User: The target is the GSKIP domain-containing protein from Lichtheimia.

Target sequence: MRKCSLDEELDAATREYDYGIVPGSCTVFVRDTANNVGRLDLTLLEDVLVVIDLTDQGYMVTSCSALSNAGLALATASKAQSHLNKPFETLESLLMAISPLFCQRFQEVLLSKLLQDPNTNKNSEEDVHQWVQPS

Starting nanobody: DVQLVESGGGLVQPGGSLRLSCAASESIFRLFIMAWYRQGPGEQRELVAVISSAGITFYADSVKGRFTISRDNAKNMVYLLMSNLRPEDTAVYYCNRLDGEPWGQGTQVTVSS

Predicted complex (target, then binder):
């Protein structure tokens, strides 16, 4: 029996979502295996820097800063601020909650990969299956 | 080394239903966008359905309304509920992370009267 190590999870997180953030901006700067705590930062496409903790509670934004005075950066920083210290099960759900441009890129990437039937397959909000399995 | 074991395939009549299962050997799969692919005779493997780590789903037009992808991250499982099956759904079905390798053995679905 093994669980994903902190290092494996941090490495996967930094690579999995590069398509929806400033490319290459996700970096890990704390790898505390003794306390099972990781910390990374990344820059949202809205030009907002966020610091994210990974703990046994999940992913949470612990600080955020708009990197410009653009209205989108300020609005997105405010949205990230309203979610400070709220744990998310995955980095994806955290990014969905705070970054509208992440949501847009996510939809664009997935639609492009479903190309064999090109234009009627909706990435629709009606098909979201969050954490509940039918059973 | 990540292993994926698909199961649940079989022979079914047109209009029938099947539920495919995909067991992942490692919990890291809860972080990935997971997908079902299929490969019919003489065809290339094609993407059928995707589910994000947060549970957002997308479907190929050929299966939308008939197939439902779901996941259980606590059990490291991904599922594909296939309803109203048609002969053209006949294929080997594979699960993987989106754009992932390597592939499992897949599970054969045959829709024939």

Every structure and binding outcome here is a prediction, with nothing measured. What does G55D do in the binder's CDR2?

Expert: Gly55 has no steady contact with the target. The mutant performs about the same in silico, so the parent sequence stays. The binder shifts position, but Asp55 finds no lasting partner either.

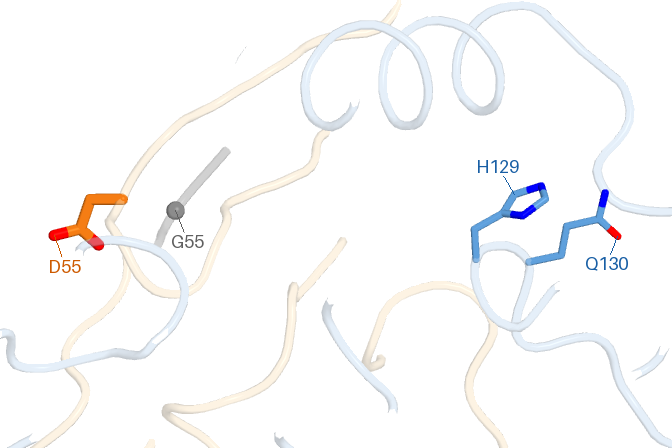
G55D with target His129 and Gln130, showing the old residue in gray, the new in orange and the target's in blue. Dashes in these pictures mark polar contacts in a single prediction; the text goes by what most predictions agree on, which may be fewer bonds.

User: What about I28L+A54S+D99G?

Expert: Binder Ile28 rests against target Cys4, Glu8 and Ala12. Ala54 touches target Ser93 and makes a backbone hydrogen bond to Glu92, while Asp99 forms a salt bridge with target Lys113. This mutant is a far poorer predicted binder. It cannot be placed reliably, and no single mutation can be blamed.

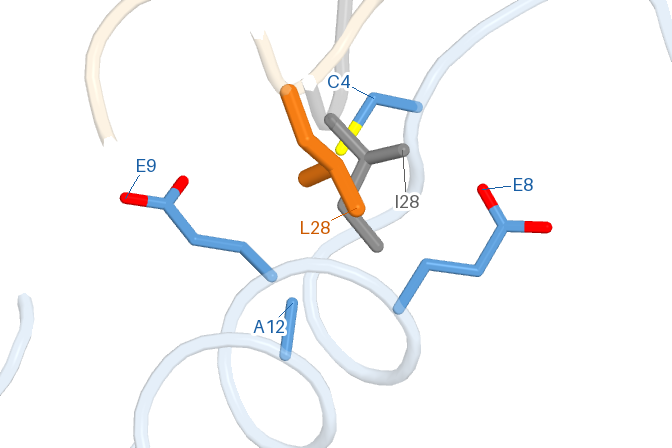
I28L with target Cys4, Glu8, Glu9 and Ala12.

User: And I28T+I33V+G55R?

Expert: In CDR1, Ile28 meets target Cys4, Glu8 and Ala12, and Ile33 meets target Leu110; binder Gly55 has no steady partner. The combination underperforms in silico, and its placement is uncertain. Shortening both isoleucines may cost hydrophobic contact, though the arginine could also matter.

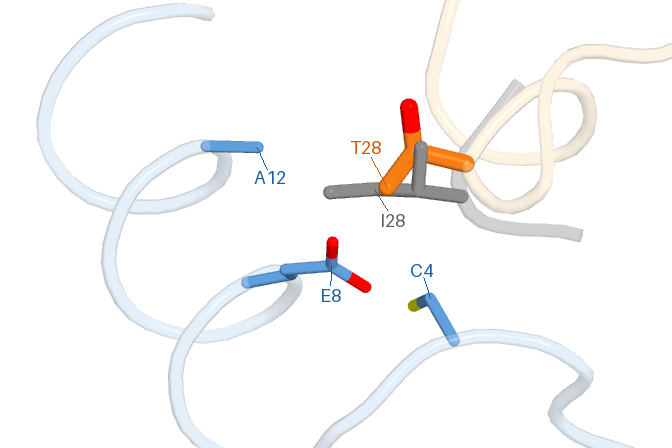
I28T with target Cys4, Glu8 and Ala12.

User: What does D99G do alone?

Expert: Asp99, in CDR3, pairs with target Lys113. Replacing it is expected to reduce affinity. No dependable binding geometry emerges, plausibly because the charge pair is gone. The drop is smaller than with I28L+A54S+D99G, suggesting that one or both of the other mutations add harm there.

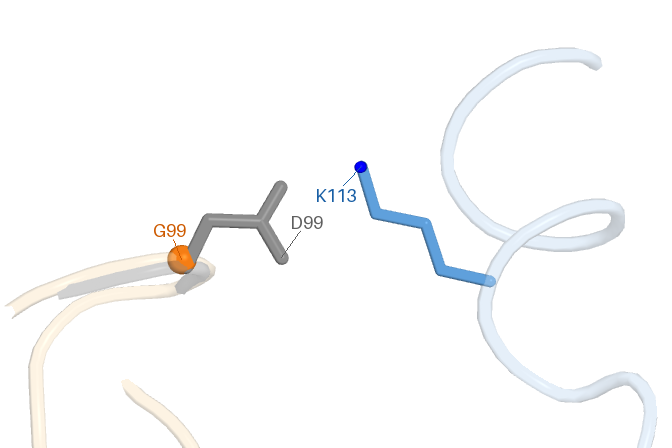
D99G overlaid on the parent's pose, with target Lys113.

User: How does S52G fare?

Expert: Ser52, in CDR2, hydrogen-bonds to target Glu92 and lies against Phe106. The mutant outperforms by a wide margin in silico and becomes the parent sequence.

Gly52 only grazes those residues, but the binder repositions. Its Ile33 gains a backbone hydrogen bond to target Glu16 and contact with Tyr17, and its Ser53 settles against target Glu92. Removing the side chain probably lets the surrounding loops seat better, outweighing the lost bond.

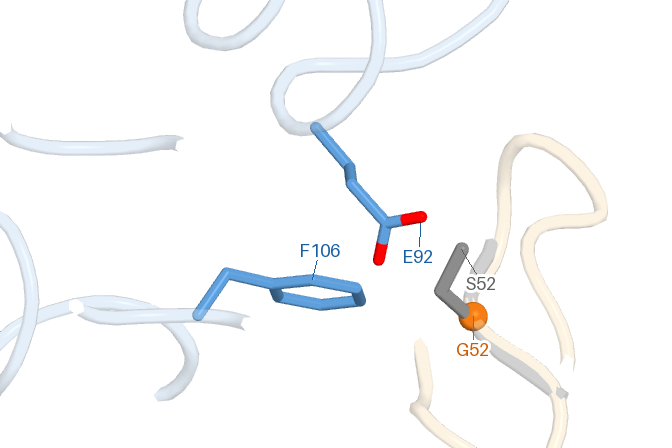
S52G with target Glu92 and Phe106, the old binder overlaid on the new pose.

User: What happens with F32Y+S53T+G55S?

Expert: Binder Phe32 touches target Ala12, Ser53 hydrogen-bonds to target Tyr17, Thr90 and Glu92, and Gly55 brushes target Glu92. Together the mutations are expected to enhance affinity, and all are carried forward.

In a shifted pose, Tyr32 also reaches target Glu16, Thr53 keeps the bonds to target Tyr17 and Glu92, and Ser55 stays peripheral. Binder Val50 gains target Leu114, while binder Leu31 gains target Ala12 but loses its backbone bond to Tyr17. With gains and losses intermixed, the credit belongs to the set.

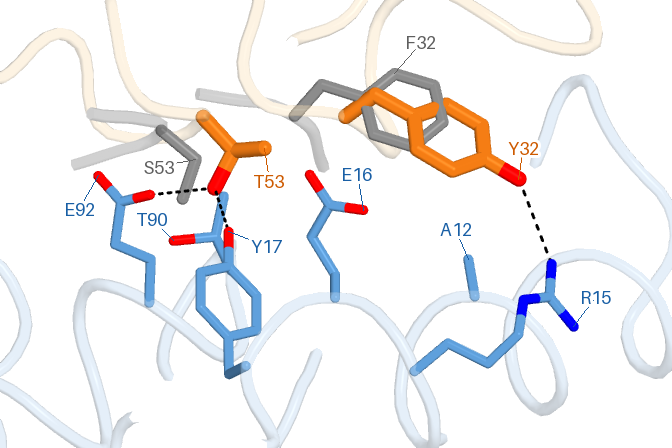
S53T and F32Y with target Ala12, Arg15, Glu16, Tyr17, Thr90 and Glu92.

User: What is predicted for I56R?

Expert: Ile56, in CDR2, nestles against target Met96 and Phe106. Arginine is expected to hurt badly. The complex is no longer modelled with confidence, likely because a long, charged side chain suits this nonpolar patch poorly.

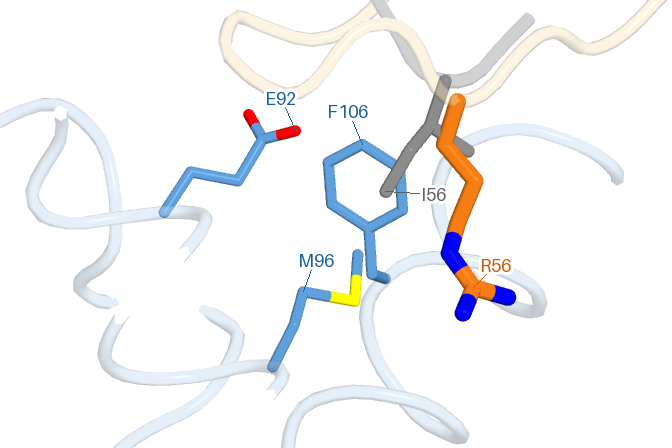
I56R with target Glu92, Met96 and Phe106.

User: How about F58Y?

Expert: Phe58, in CDR2, lies along a target helix, touching Phe106, Gln107, Leu110, Leu111 and Leu114. Tyrosine makes a much poorer predicted binder. The ring keeps most contacts, but both it and binder Val50 lose target Leu114. That modest change hardly explains so large a drop; the hydroxyl may be costly to bury on a mostly hydrophobic surface.

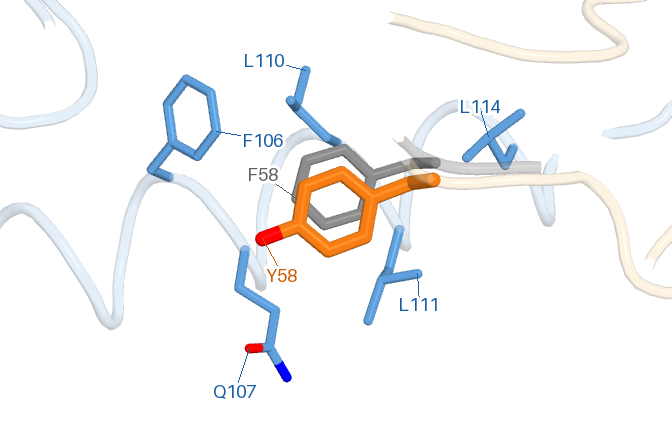
F58Y with target Phe106, Gln107, Leu110, Leu111 and Leu114.

User: What if serine returns, with G52S?

Expert: Binder Gly52 only skims target Glu92 and Phe106. The reversion underperforms in silico. Serine regains its bond to Glu92 and contact with Phe106, and binder Ile33 picks up target Leu110. However, Ile33 loses its backbone bond to target Glu16 and contact with Tyr17, and binder Thr53 loses its bond to that tyrosine. This supports the idea that glycine lets its neighbors fit.

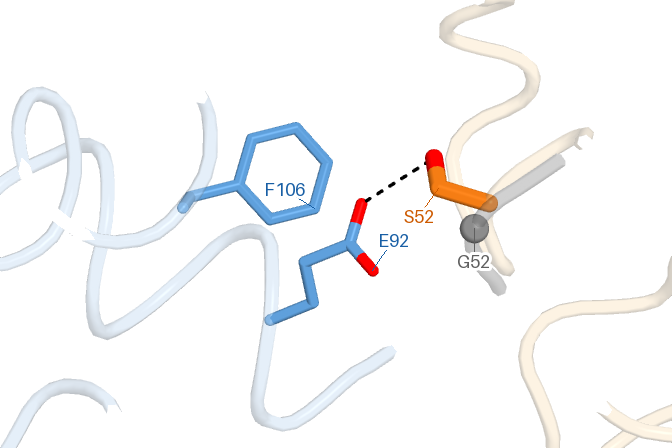
G52S with target Glu92 and Phe106.

User: And D99L?

Expert: Binder Asp99 still forms its salt bridge with target Lys113. Leucine is expected to reduce affinity sharply, and leaves the binding mode unresolved. Since glycine also fares poorly here, the negative charge is probably what counts.

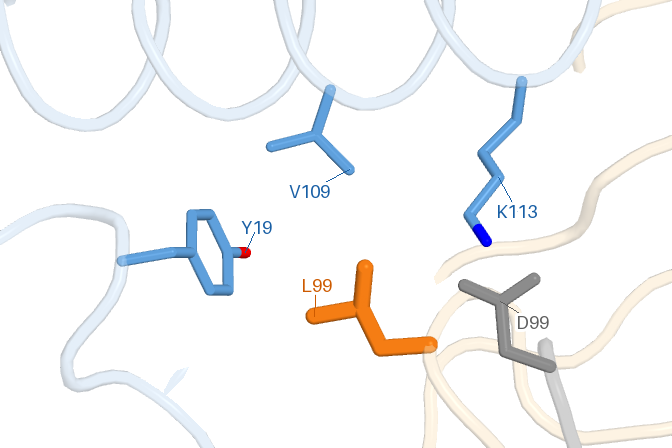
D99L with target Tyr19, Val109 and Lys113.

User: How does Y32F+T53S+L98F compare?

Expert: Binder Tyr32 contacts target Ala12 and Glu16, Thr53 engages target Tyr17, Thr90 and Glu92, and Leu98 in CDR3 leans on target Lys113. The mutant underperforms severely in silico. There is no trustworthy structure to interpret, and the effect of the reversions cannot be separated from that of the bulkier Phe98.

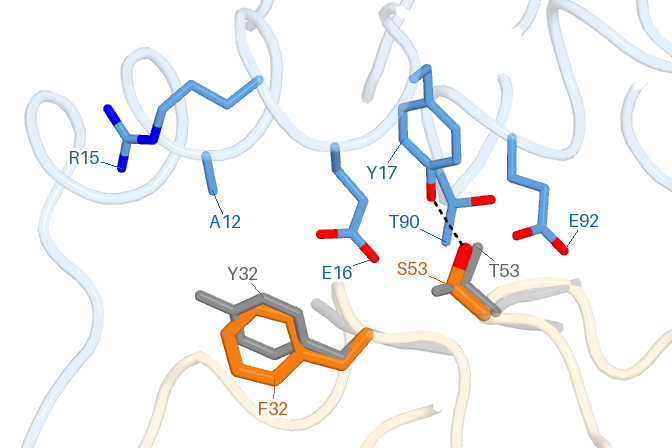
T53S and Y32F with target Ala12, Arg15, Glu16, Tyr17, Thr90 and Glu92.

User: What about I33F+V50P+F58H?

Expert: Binder Ile33 sits against target Glu16 and Tyr17. Val50 touches target Leu110 and Leu114, on the helix that binder Phe58 also covers. These mutations are expected to hurt greatly, and no clear arrangement emerges. Proline could distort the strand, histidine adds polarity and phenylalanine adds bulk, but none is tested alone.

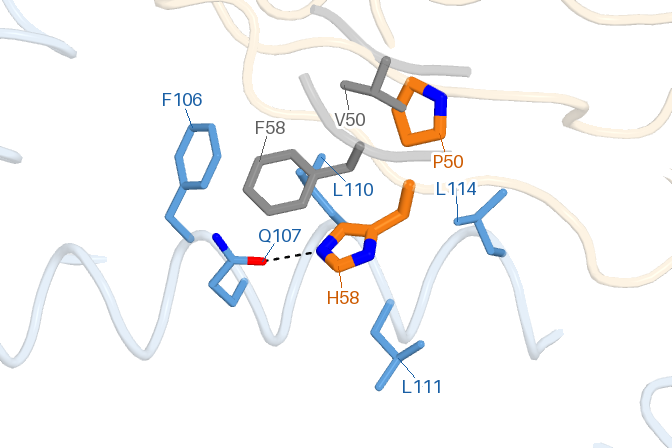
F58H and V50P with target Phe106, Gln107, Leu110, Leu111 and Leu114.

User: And T53Y+I56L+D99G?

Expert: Binder Thr53 bonds to target Tyr17 and Glu92, Ile56 covers target Met96 and Phe106, and Asp99 pairs with target Lys113. The result is a far poorer predicted binder whose position is uncertain. D99G probably contributes, given its effect alone on an earlier parent sequence; the others' share is unknown.

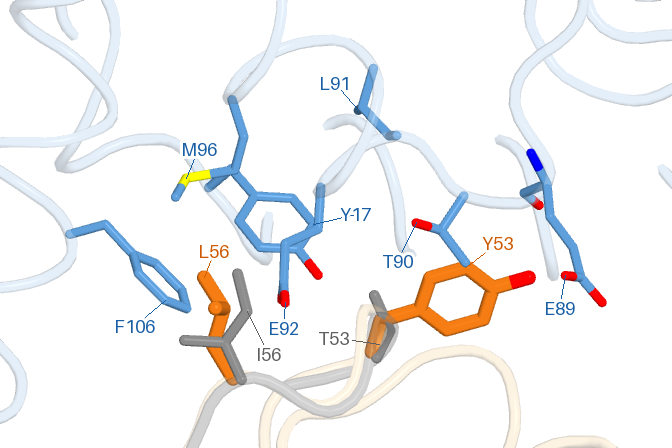
T53Y and I56L overlaid on the parent's pose, with target Tyr17, Thr90, Glu92, Met96 and Phe106.

User: What does L31V do?

Expert: Leu31, in CDR1, touches target Cys4, Glu9 and Ala12. Predicted binding is essentially unchanged, so the parent sequence keeps leucine. Valine loses Cys4, and as the binder shifts, its Ile28 gains target Glu9 while its Ala54 loses packing against target Glu92. These changes may cancel out.

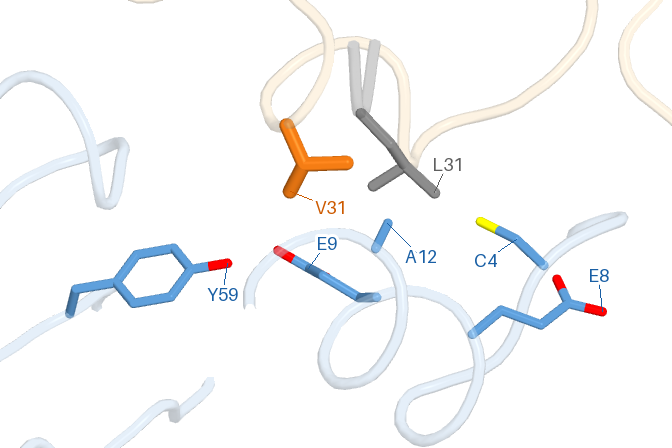
L31V with target Cys4, Glu8, Glu9, Ala12 and Tyr59.

User: And L31M?

Expert: This replaces the same leucine beside target Cys4, Glu9 and Ala12. Methionine is expected to reduce affinity. It trades target Cys4 for Ala13, which does not by itself explain the result; a longer side chain may be harder to accommodate.

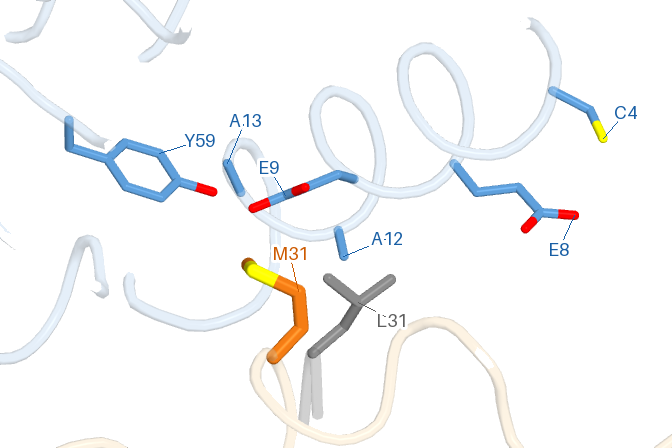
L31M with target Cys4, Glu9, Ala12 and Ala13.

User: How does F58I fare?

Expert: Binder Phe58 spans the target helix from Phe106 to Leu114. In silico, isoleucine underperforms heavily. It retains the other contacts but loses target Phe106, suggesting that hydrophobicity is not enough without the ring's reach and flat shape.

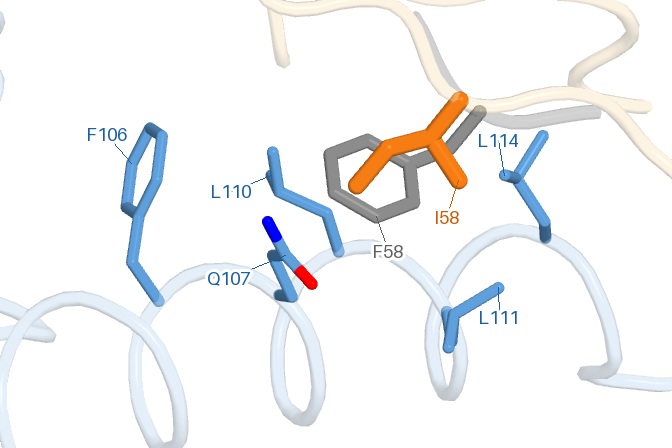
F58I with target Phe106, Gln107, Leu110, Leu111 and Leu114.

User: What happens with L31G?

Expert: This removes the leucine side chain that meets target Cys4, Glu9 and Ala12. The mutant is a better predicted binder and becomes the parent sequence.

Gly31 makes only glancing contact with target Ala12, Glu16 and Tyr17. Binder Thr53 loses its side-chain bond to target Glu92, and binder Arg97 approaches the like-charged target Arg15. These contacts do not explain the gain, though glycine may give the loop room to relax.

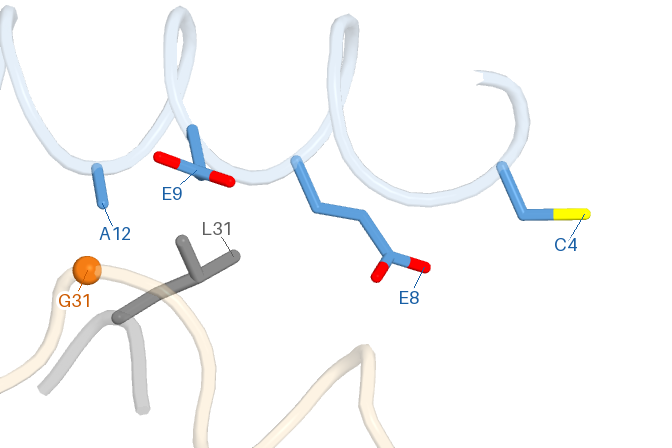
L31G with target Cys4, Glu8, Glu9 and Ala12.

User: Which design is best overall?

Expert: The one carrying L31G+F32Y+S52G+S53T+G55S, which far outperforms the starting nanobody in silico and has a confidently predicted interface.

Final sequence: DVQLVESGGGLVQPGGSLRLSCAASESIFRGYIMAWYRQGPGEQRELVAVIGTASITFYADSVKGRFTISRDNAKNMVYLLMSNLRPEDTAVYYCNRLDGEPWGQGTQVTVSS

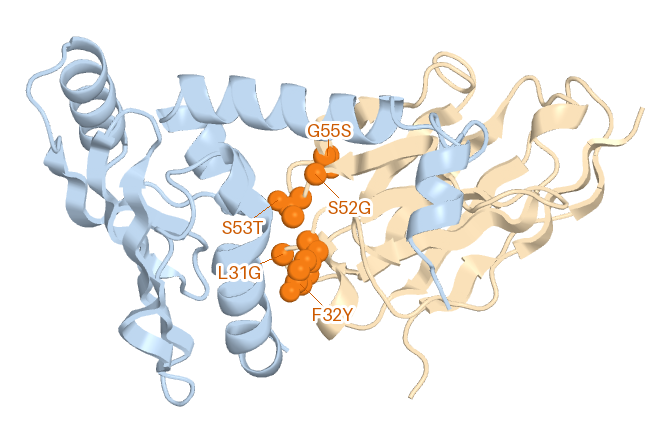
The final complex, with the target pale blue, the binder pale orange and side chains that differ from the start as orange spheres.

User: What does this target want from a binder?

Expert: The predictions favor a closely fitted hydrophobic face. Binder Phe58 lies against target Phe106, Gln107, Leu110 and Leu111, Ile56 against target Met96 and Phe106, and Val50 against target Leu110 and Leu114. Beside that face, they favor a negative charge, binder Asp99, opposite target Lys113.

Hydrogen bonds complete the modelled interface, joining binder Thr53 to target Tyr17 and, through backbone bonds, binder Ile33 to target Glu16 and binder Thr53 and Ala54 to target Glu92. Glycine is preferred at binder positions 31 and 52, even though it gives up direct contacts. Binder Tyr32, Thr53 and Ser55 are supported only as a group.

In the binder, the predictions argue against arginine at 56, tyrosine or isoleucine at 58, serine at 52, methionine at 31 and losing the acidic side chain at 99.